How does a small protein hold on to a bare strand edge and the greasy patch beside it? The edge offers backbone groups that need hydrogen-bond partners, while methionines, isoleucines and aromatic rings nearby offer surface to bury. That is the problem posed by this site on an ACT domain-containing protein from a Micrarchaeota archaeon.

The target sequence: MSISQTVEEIVQEQPMLLWGVETGVLNYSAAAEYIRPSVERRLKKKVSTESILMGLRRMHLVHAKEVGKELYAAIGGCKYSIENGFTDIIIDYTMDDLQKISKLAETAEKGENVSIIMGFKYASIITDSAELARNIEESGIKVLDRIDNLAIFRIKLPKNAVETPGVISIFTSEFAKKGVNIIELESSYLEIGYVIAEEEIEKALDAFHFLKNRKKL

The starting minibinder, of 63 residues: RVRLILRYRSDGRLNKVSLEDFKFVKIDGEWYLVARNDDYVYVFRYDPDRNRFELLEKRRLRR

Predicted structure:
Amino acid sequence: MSISQTVEEIVQEQPMLLWGVETGVLNYSAAAEYIRPSVERRLKKKVSTESILMGLRRMHLVHAKEVGKELYAAIGGCKYSIENGFTDIIIDYTMDDLQKISKLAETAEKGENVSIIMGFKYASIITDSAELARNIEESGIKVLDRIDNLAIFRIKLPKNAVETPGVISIFTSEFAKKGVNIIELESSYLEIGYVIAEEEIEKALDAFHFLKNRKKL
Amino acid sequence: RVRLILRYRSDGRLNKVSLEDFKFVKIDGEWYLVARNDDYVYVFRYDPDRNRFELLEKRRLRR
């Protein structure tokens, strides 16, 4: 049995040690000294701390590589859609204001979209309904800002990506690298919606295709 | 389609939910939100001191 195999066995027997090795939060030199007596007992020979340390680092690298493999497989299964013609209206709301907006939203025509996103202090009303946008501005509600000519870049995730939180992070990071300014981000079961300027749709597509076509282990 | 996205605290955890068919209702000076999505019906009470909703009831919808 190799030193690496013995180190793995000992670490896997201790859940907190396994977690620390895989995440990289442990001091690997200290962990190596801690388990060295157990490693030597199992191999019935003296083993350097450095050899044990290399075994621990190998366990970390293997774990990181397997997580990356799952993440990029999930990305490969993603699809997208794009809808344009959106306006984002930002308000400093009261609950009375939200009730009024919810009633105004009933005037949206079939096929129109309205998303009301409640933040801690502000709310965003994102809609492709020109009538609703006008009605909100004419209602007396305090409008802090209005952003026109927006699109929603939606990414549909495969079912196996539900427990893969890195998917949002990877897409968001690549959009930033391509110079896409994300005005709002909305996620739900198996969907990520990026609210962006219409002029940035091509950059967002470039980012999506770059990630989807990536061939990394 | 009309959606409301909000965050709420339940059992010490912060949750995010997308809701449909929602109504804001004021009863005896307190605000409530009654809403649903595909899976659940929700009832919330608004806490104005913390600017957030507290979950009062979450009931699974039958298929």

All the structures and binding outcomes here come from a model's predictions, and none is measured.

At the start, the binder's first strand pairs with the target backbone from E112 to M118. The binder's F22, F24, W31, Y46 and F53 lie against the target helix that carries M95, Q99 and S102. Each variant is made from the incumbent, the best design so far, and compared with it.

What follows from R to H at position 3 and L to F at position 6? The binder's R3 pairs its backbone with the target's V114 and I116 and forms a salt bridge with E186, near the positive R154; L6 rests on the target's M118. Predicted affinity is about the same, and the incumbent stays. H3 keeps the backbone bonds and F6 still meets M118. Losing the salt bridge may be offset by relieving the repulsion from R154.

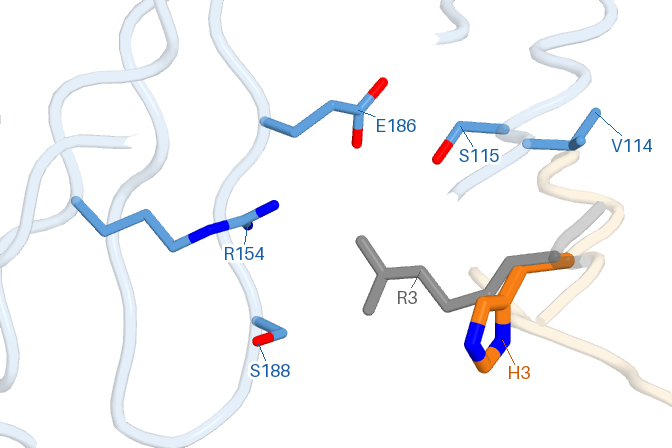
R to H at position 3 near V114, R154 and E186, with the old side chain gray, the new one orange and target residues blue. Only one of the repeated predictions is pictured each time, with dashes for its possible hydrogen bonds; the description keeps to bonds found in a majority of the models.

How about R to P at position 7 with N to R at position 51? R7 only grazes the target's F120, and N51 leans against it. The pair is predicted to strengthen binding and is carried forward. P7 contacts the target's M118 and F120, R51 hydrogen-bonds to the backbone of F120 and K121, and the binder's L14 and R52 also settle against F120. Arginine's reach and proline's compact ring plausibly suit this loop, though neither edit can be credited alone.

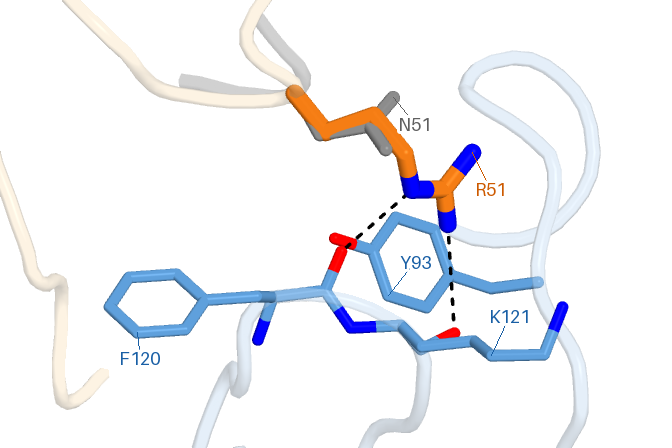
N to R at position 51, with the target's Y93, F120 and K121.

What do S to T at position 18 and F to L at position 24 do? S18 has no lasting contact, while F24 spans the target's M95, L98, Q99 and S102. The calculation disfavors this variant, and it is dropped. T18 just brushes the target's S188. L24 keeps L98 and Q99 but loses M95 and S102, suggesting that leucine covers too little of the helix.

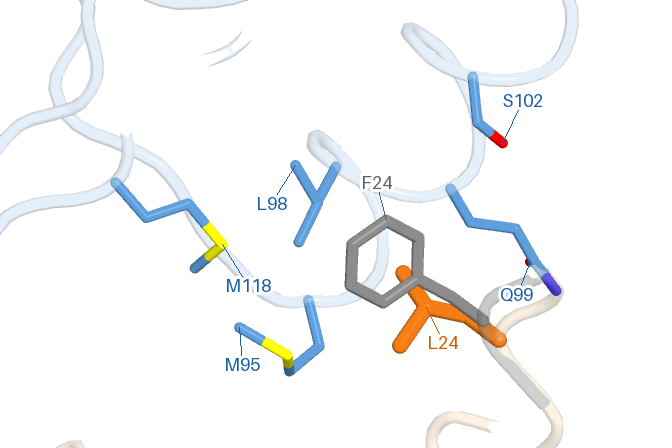
F to L at position 24, with the target's M95, L98, Q99 and S102.

Does anything change with L to M at position 6 and D to R at position 38? L6 touches the target's M118, and D38 sits in a loop without steady contact. Predicted affinity is higher, making this the incumbent. M6 still touches M118 and R38 finds no partner, so the contacts do not explain the gain.

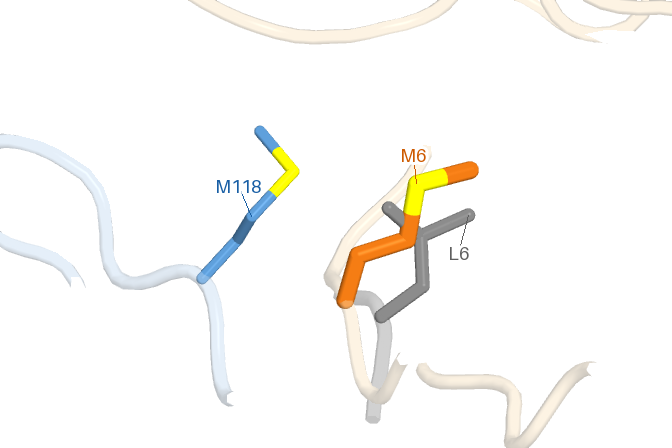
L to M at position 6, with the target's M118.

What comes of Y to V at position 46 and F to M at position 53? Both rings lie on the target's M95, and F53 also reaches M118. By the model, this variant is much less likely to bind, and it is discarded. V46 retains M95, but M53 holds only M118. The binder's F24 also loses S102, and its R52 loses F120. Removing both rings probably leaves the patch around the methionines poorly filled.

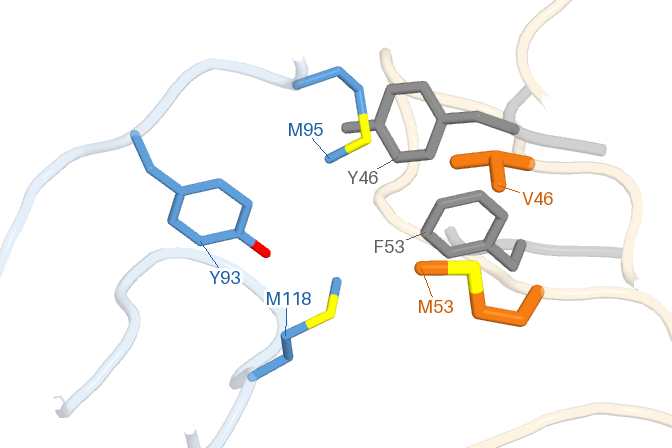
Y to V at position 46 and F to M at position 53, with the target's Y93, M95 and M118.

And R to K at position 3 with L to P at position 4? Besides its backbone bonds and salt bridge, R3 now hydrogen-bonds to the target's S115; L4 nestles against I116 and M118. Predicted affinity is far lower, so the incumbent stands. The model cannot place this binder reliably, leaving no contacts to read. Proline is the likelier cause, since its restricted backbone fits badly in the middle of a paired strand.

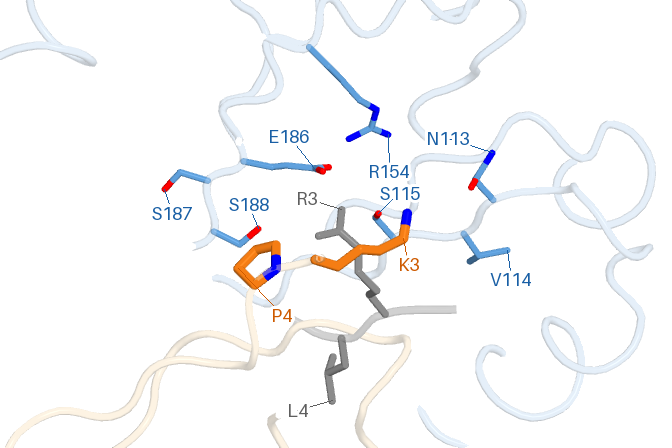
R to K at position 3 and L to P at position 4, laid onto the earlier design's pose near the target's V114, S115, R154 and E186.

Where do L to A at position 4 and F to Y at position 53 lead? L4 covers the target's I116 and M118, and F53 bridges M95 and M118. The edits are predicted to weaken binding greatly and are not kept. A4 hardly reaches its partners, and Y53 loses M118, although the binder's F24 picks it up. Alanine may leave a cavity, and tyrosine's hydroxyl may sit awkwardly in greasy surroundings; either could be responsible.

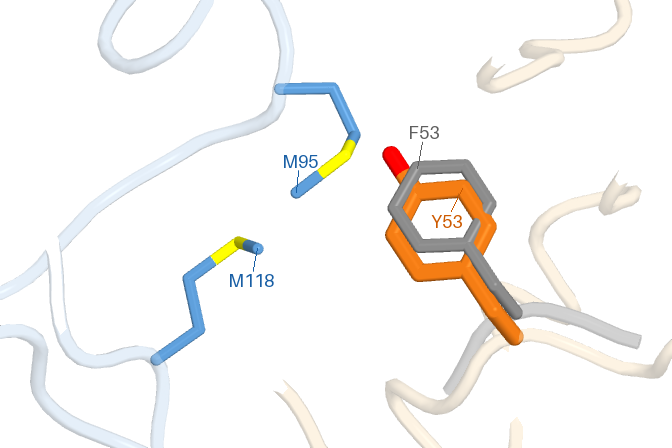
F to Y at position 53, with the target's M95 and M118.

What about R to A at position 51 and R to Y at position 52? In the incumbent, R51 forms a salt bridge with the target's D92 and hydrogen-bonds to the backbone of Y93, F120 and K121; both arginines lie against F120. Predicted affinity is lower, and both arginines stay. A51 and Y52 merely skim F120. The lost polar network is a plausible cause, since alanine's side chain can supply none of those bonds.

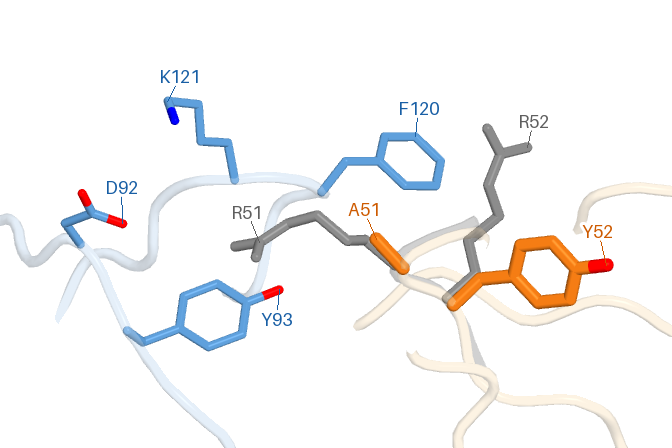
R to A at position 51 and R to Y at position 52, with the target's D92, Y93, F120 and K121.

How does the model judge R to H at position 1 and F to L at position 53? R1 bonds through its backbone to the target's V114, while F53 touches M95 and M118. The variant is disfavored and set aside. H1 keeps its backbone bond and adds E112, whereas L53 loses M95. Every replacement of F53 has now given up one of the methionines, which suggests that phenylalanine has the shape to span them.

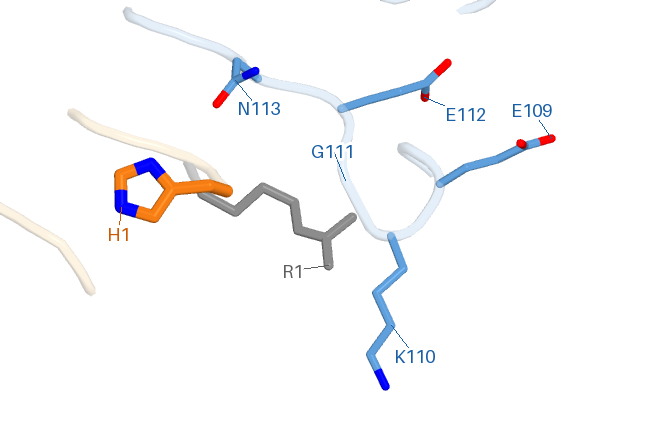
R to H at position 1, beside the target's E109 to N113.

What is the effect of R to G at position 1, S to T at position 18 and E to V at position 54? Of the old residues, only R1 has a steady contact, its backbone bond to the target's V114. The calculation shows no clear preference, and the incumbent remains. G1 pairs with E112 and V114, T18 grazes S187 and S188, and V54 finds no partner. Position 1 seems to work through its backbone, which glycine also provides.

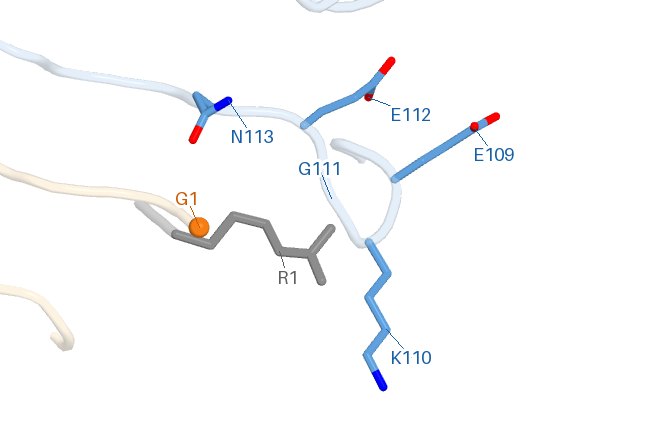
R to G at position 1, with the target's E109, K110, G111, E112 and N113.

What if R to G at position 1 comes instead with R to H at position 63? R1 has the same bond to the target's V114, and R63, at the binder's tail, has no stable contact. Predicted affinity is essentially unchanged, so neither edit is adopted. G1 again pairs with E112 and V114, and H63 stays clear of the target. Neither arginine side chain appears to contribute much.

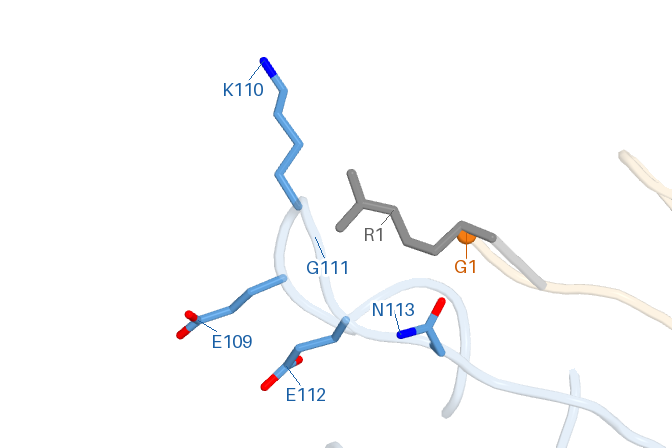
R to G at position 1, near the target's E112 and N113.

How do R to K at position 3 and F to L at position 24 fare together? R3 engages the target's V114, S115, I116 and E186, and F24 spans the helix from M95 to S102. This variant is less likely to bind, by the model, and is passed over. K3 keeps the backbone bonds and salt bridge but loses S115. L24 holds M95 this time yet again misses S102, and the binder's F22 slips off I116. Both variants with L24 fall behind, which points toward the missing ring without proving it.

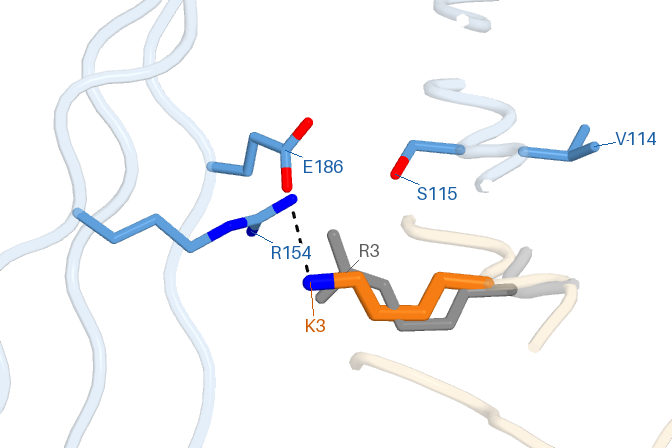
R to K at position 3, with the target's V114, S115, R154 and E186.

What happens with M to L at position 6, P to R at position 7 and R to N at position 51, all returns to starting residues? M6 and P7 contact the target's M118, and R51 ties together D92, Y93, F120 and K121. The combination is predicted to weaken binding and is not taken up. L6 still meets M118, but R7 scarcely does. N51 retains only F120, while the binder's R52 loses F120 and its F24 gains M118. Asparagine is probably too short for arginine's network, though the other edits may share the cost.

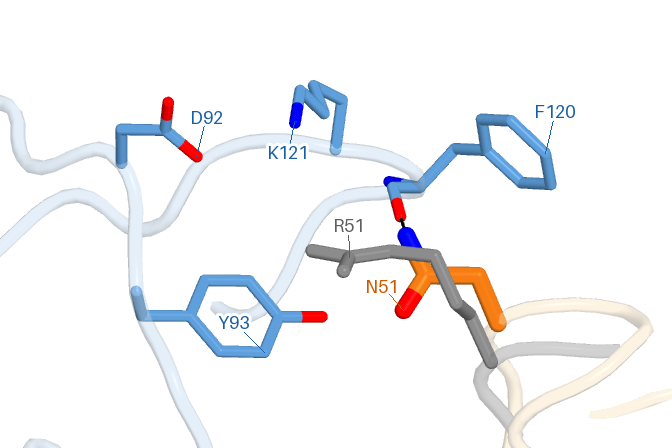
R to N at position 51, with the target's D92, Y93, F120 and K121.

What about R to A at position 3, F to R at position 22 and R to E at position 50? R3 bonds to the target strand and E186, F22 rests on I116, and R50 lightly touches F120. The calculation strongly disfavors this variant, leaving the incumbent in place. No trustworthy binding arrangement emerges. Putting a charge against the greasy I116 could be costly, but the three effects cannot be separated.

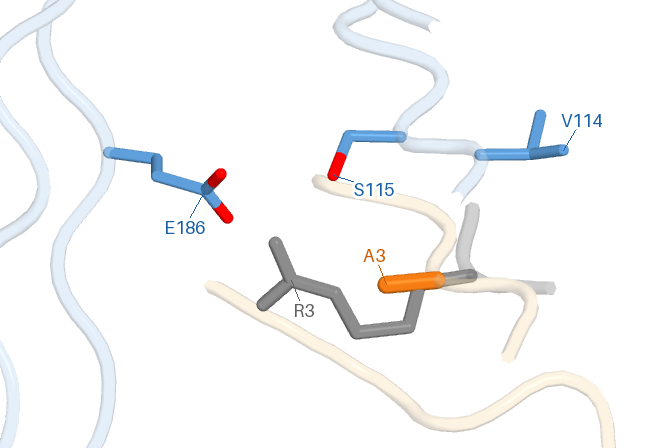
R to A at position 3, with the target's V114, S115 and E186.

How do R to I at position 1 and L to F at position 4 compare? R1 pairs with the target's V114, and L4 sits against I116 and M118. Predicted affinity holds about level, so the incumbent is retained. I1 pairs with E112 and V114. F4 keeps leucine's partners and reaches L98, but the binder's F22 loses I116, so the larger ring may simply trade one contact for another.

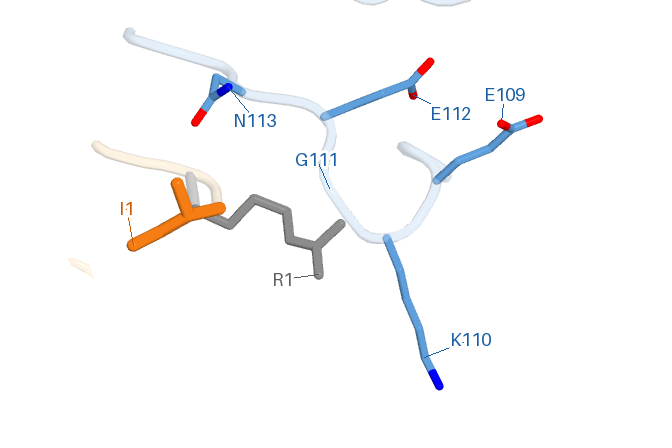
R to I at position 1, beside the target's E109 to N113.

What results from R to G at position 1, S to T at position 18 and Y to W at position 46? R1 bonds to the target's V114, S18 has no regular partner, and Y46 touches M95. The variant is favored by the calculation and becomes the incumbent. G1 pairs with E112 and V114, T18 makes no steady contact, and the binder's R52 leaves F120. W46 spreads across the target's Y93, M95 and M118. Because G1 and T18 appeared together earlier without benefit, tryptophan's broader ring is the most likely source of the gain.

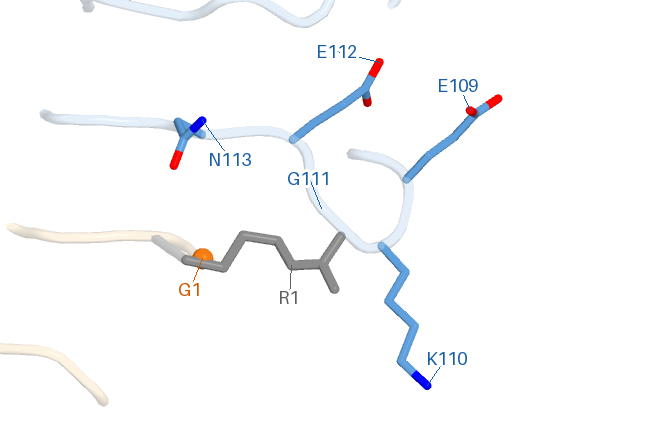
R to G at position 1, alongside the target's E109, K110, G111, E112 and N113.

That variant is the best overall, with a confidently modelled interface and much higher predicted affinity than the start. It carries G1, M6, P7, T18, R38, W46 and R51.

The final sequence: GVRLIMPYRSDGRLNKVTLEDFKFVKIDGEWYLVARNRDYVYVFRWDPDRRRFELLEKRRLRR

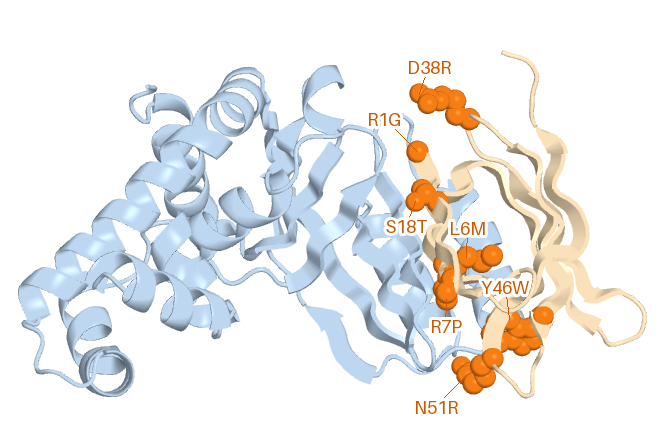
The final complex, with the target pale blue, the binder pale orange and side chains that differ from the start as orange spheres.

So what does this target want from a binder? The predictions favor a regular strand whose positions 1, 3 and 5 pair with the target backbone from E112 to M118. Position 1 tolerates very different side chains, and position 3 can do without its salt bridge. Position 4 suits a substantial hydrophobic residue, leucine or phenylalanine, against I116 and M118.

Beside that strand, the predictions favor broad rings: the binder's F24 along the target helix, F53 between M95 and M118, and W46 across Y93, M95 and M118. The binder's V2, F22 and W31 add nonpolar contact, and a long hydrogen-bond donor, R51, reaches the target backbone at Y93, F120 and K121. Although the edits always came in groups, the calculations advise against proline or alanine at position 4, smaller side chains at 24, 46 or 51, replacing F53, and, more tentatively, a charge at 22.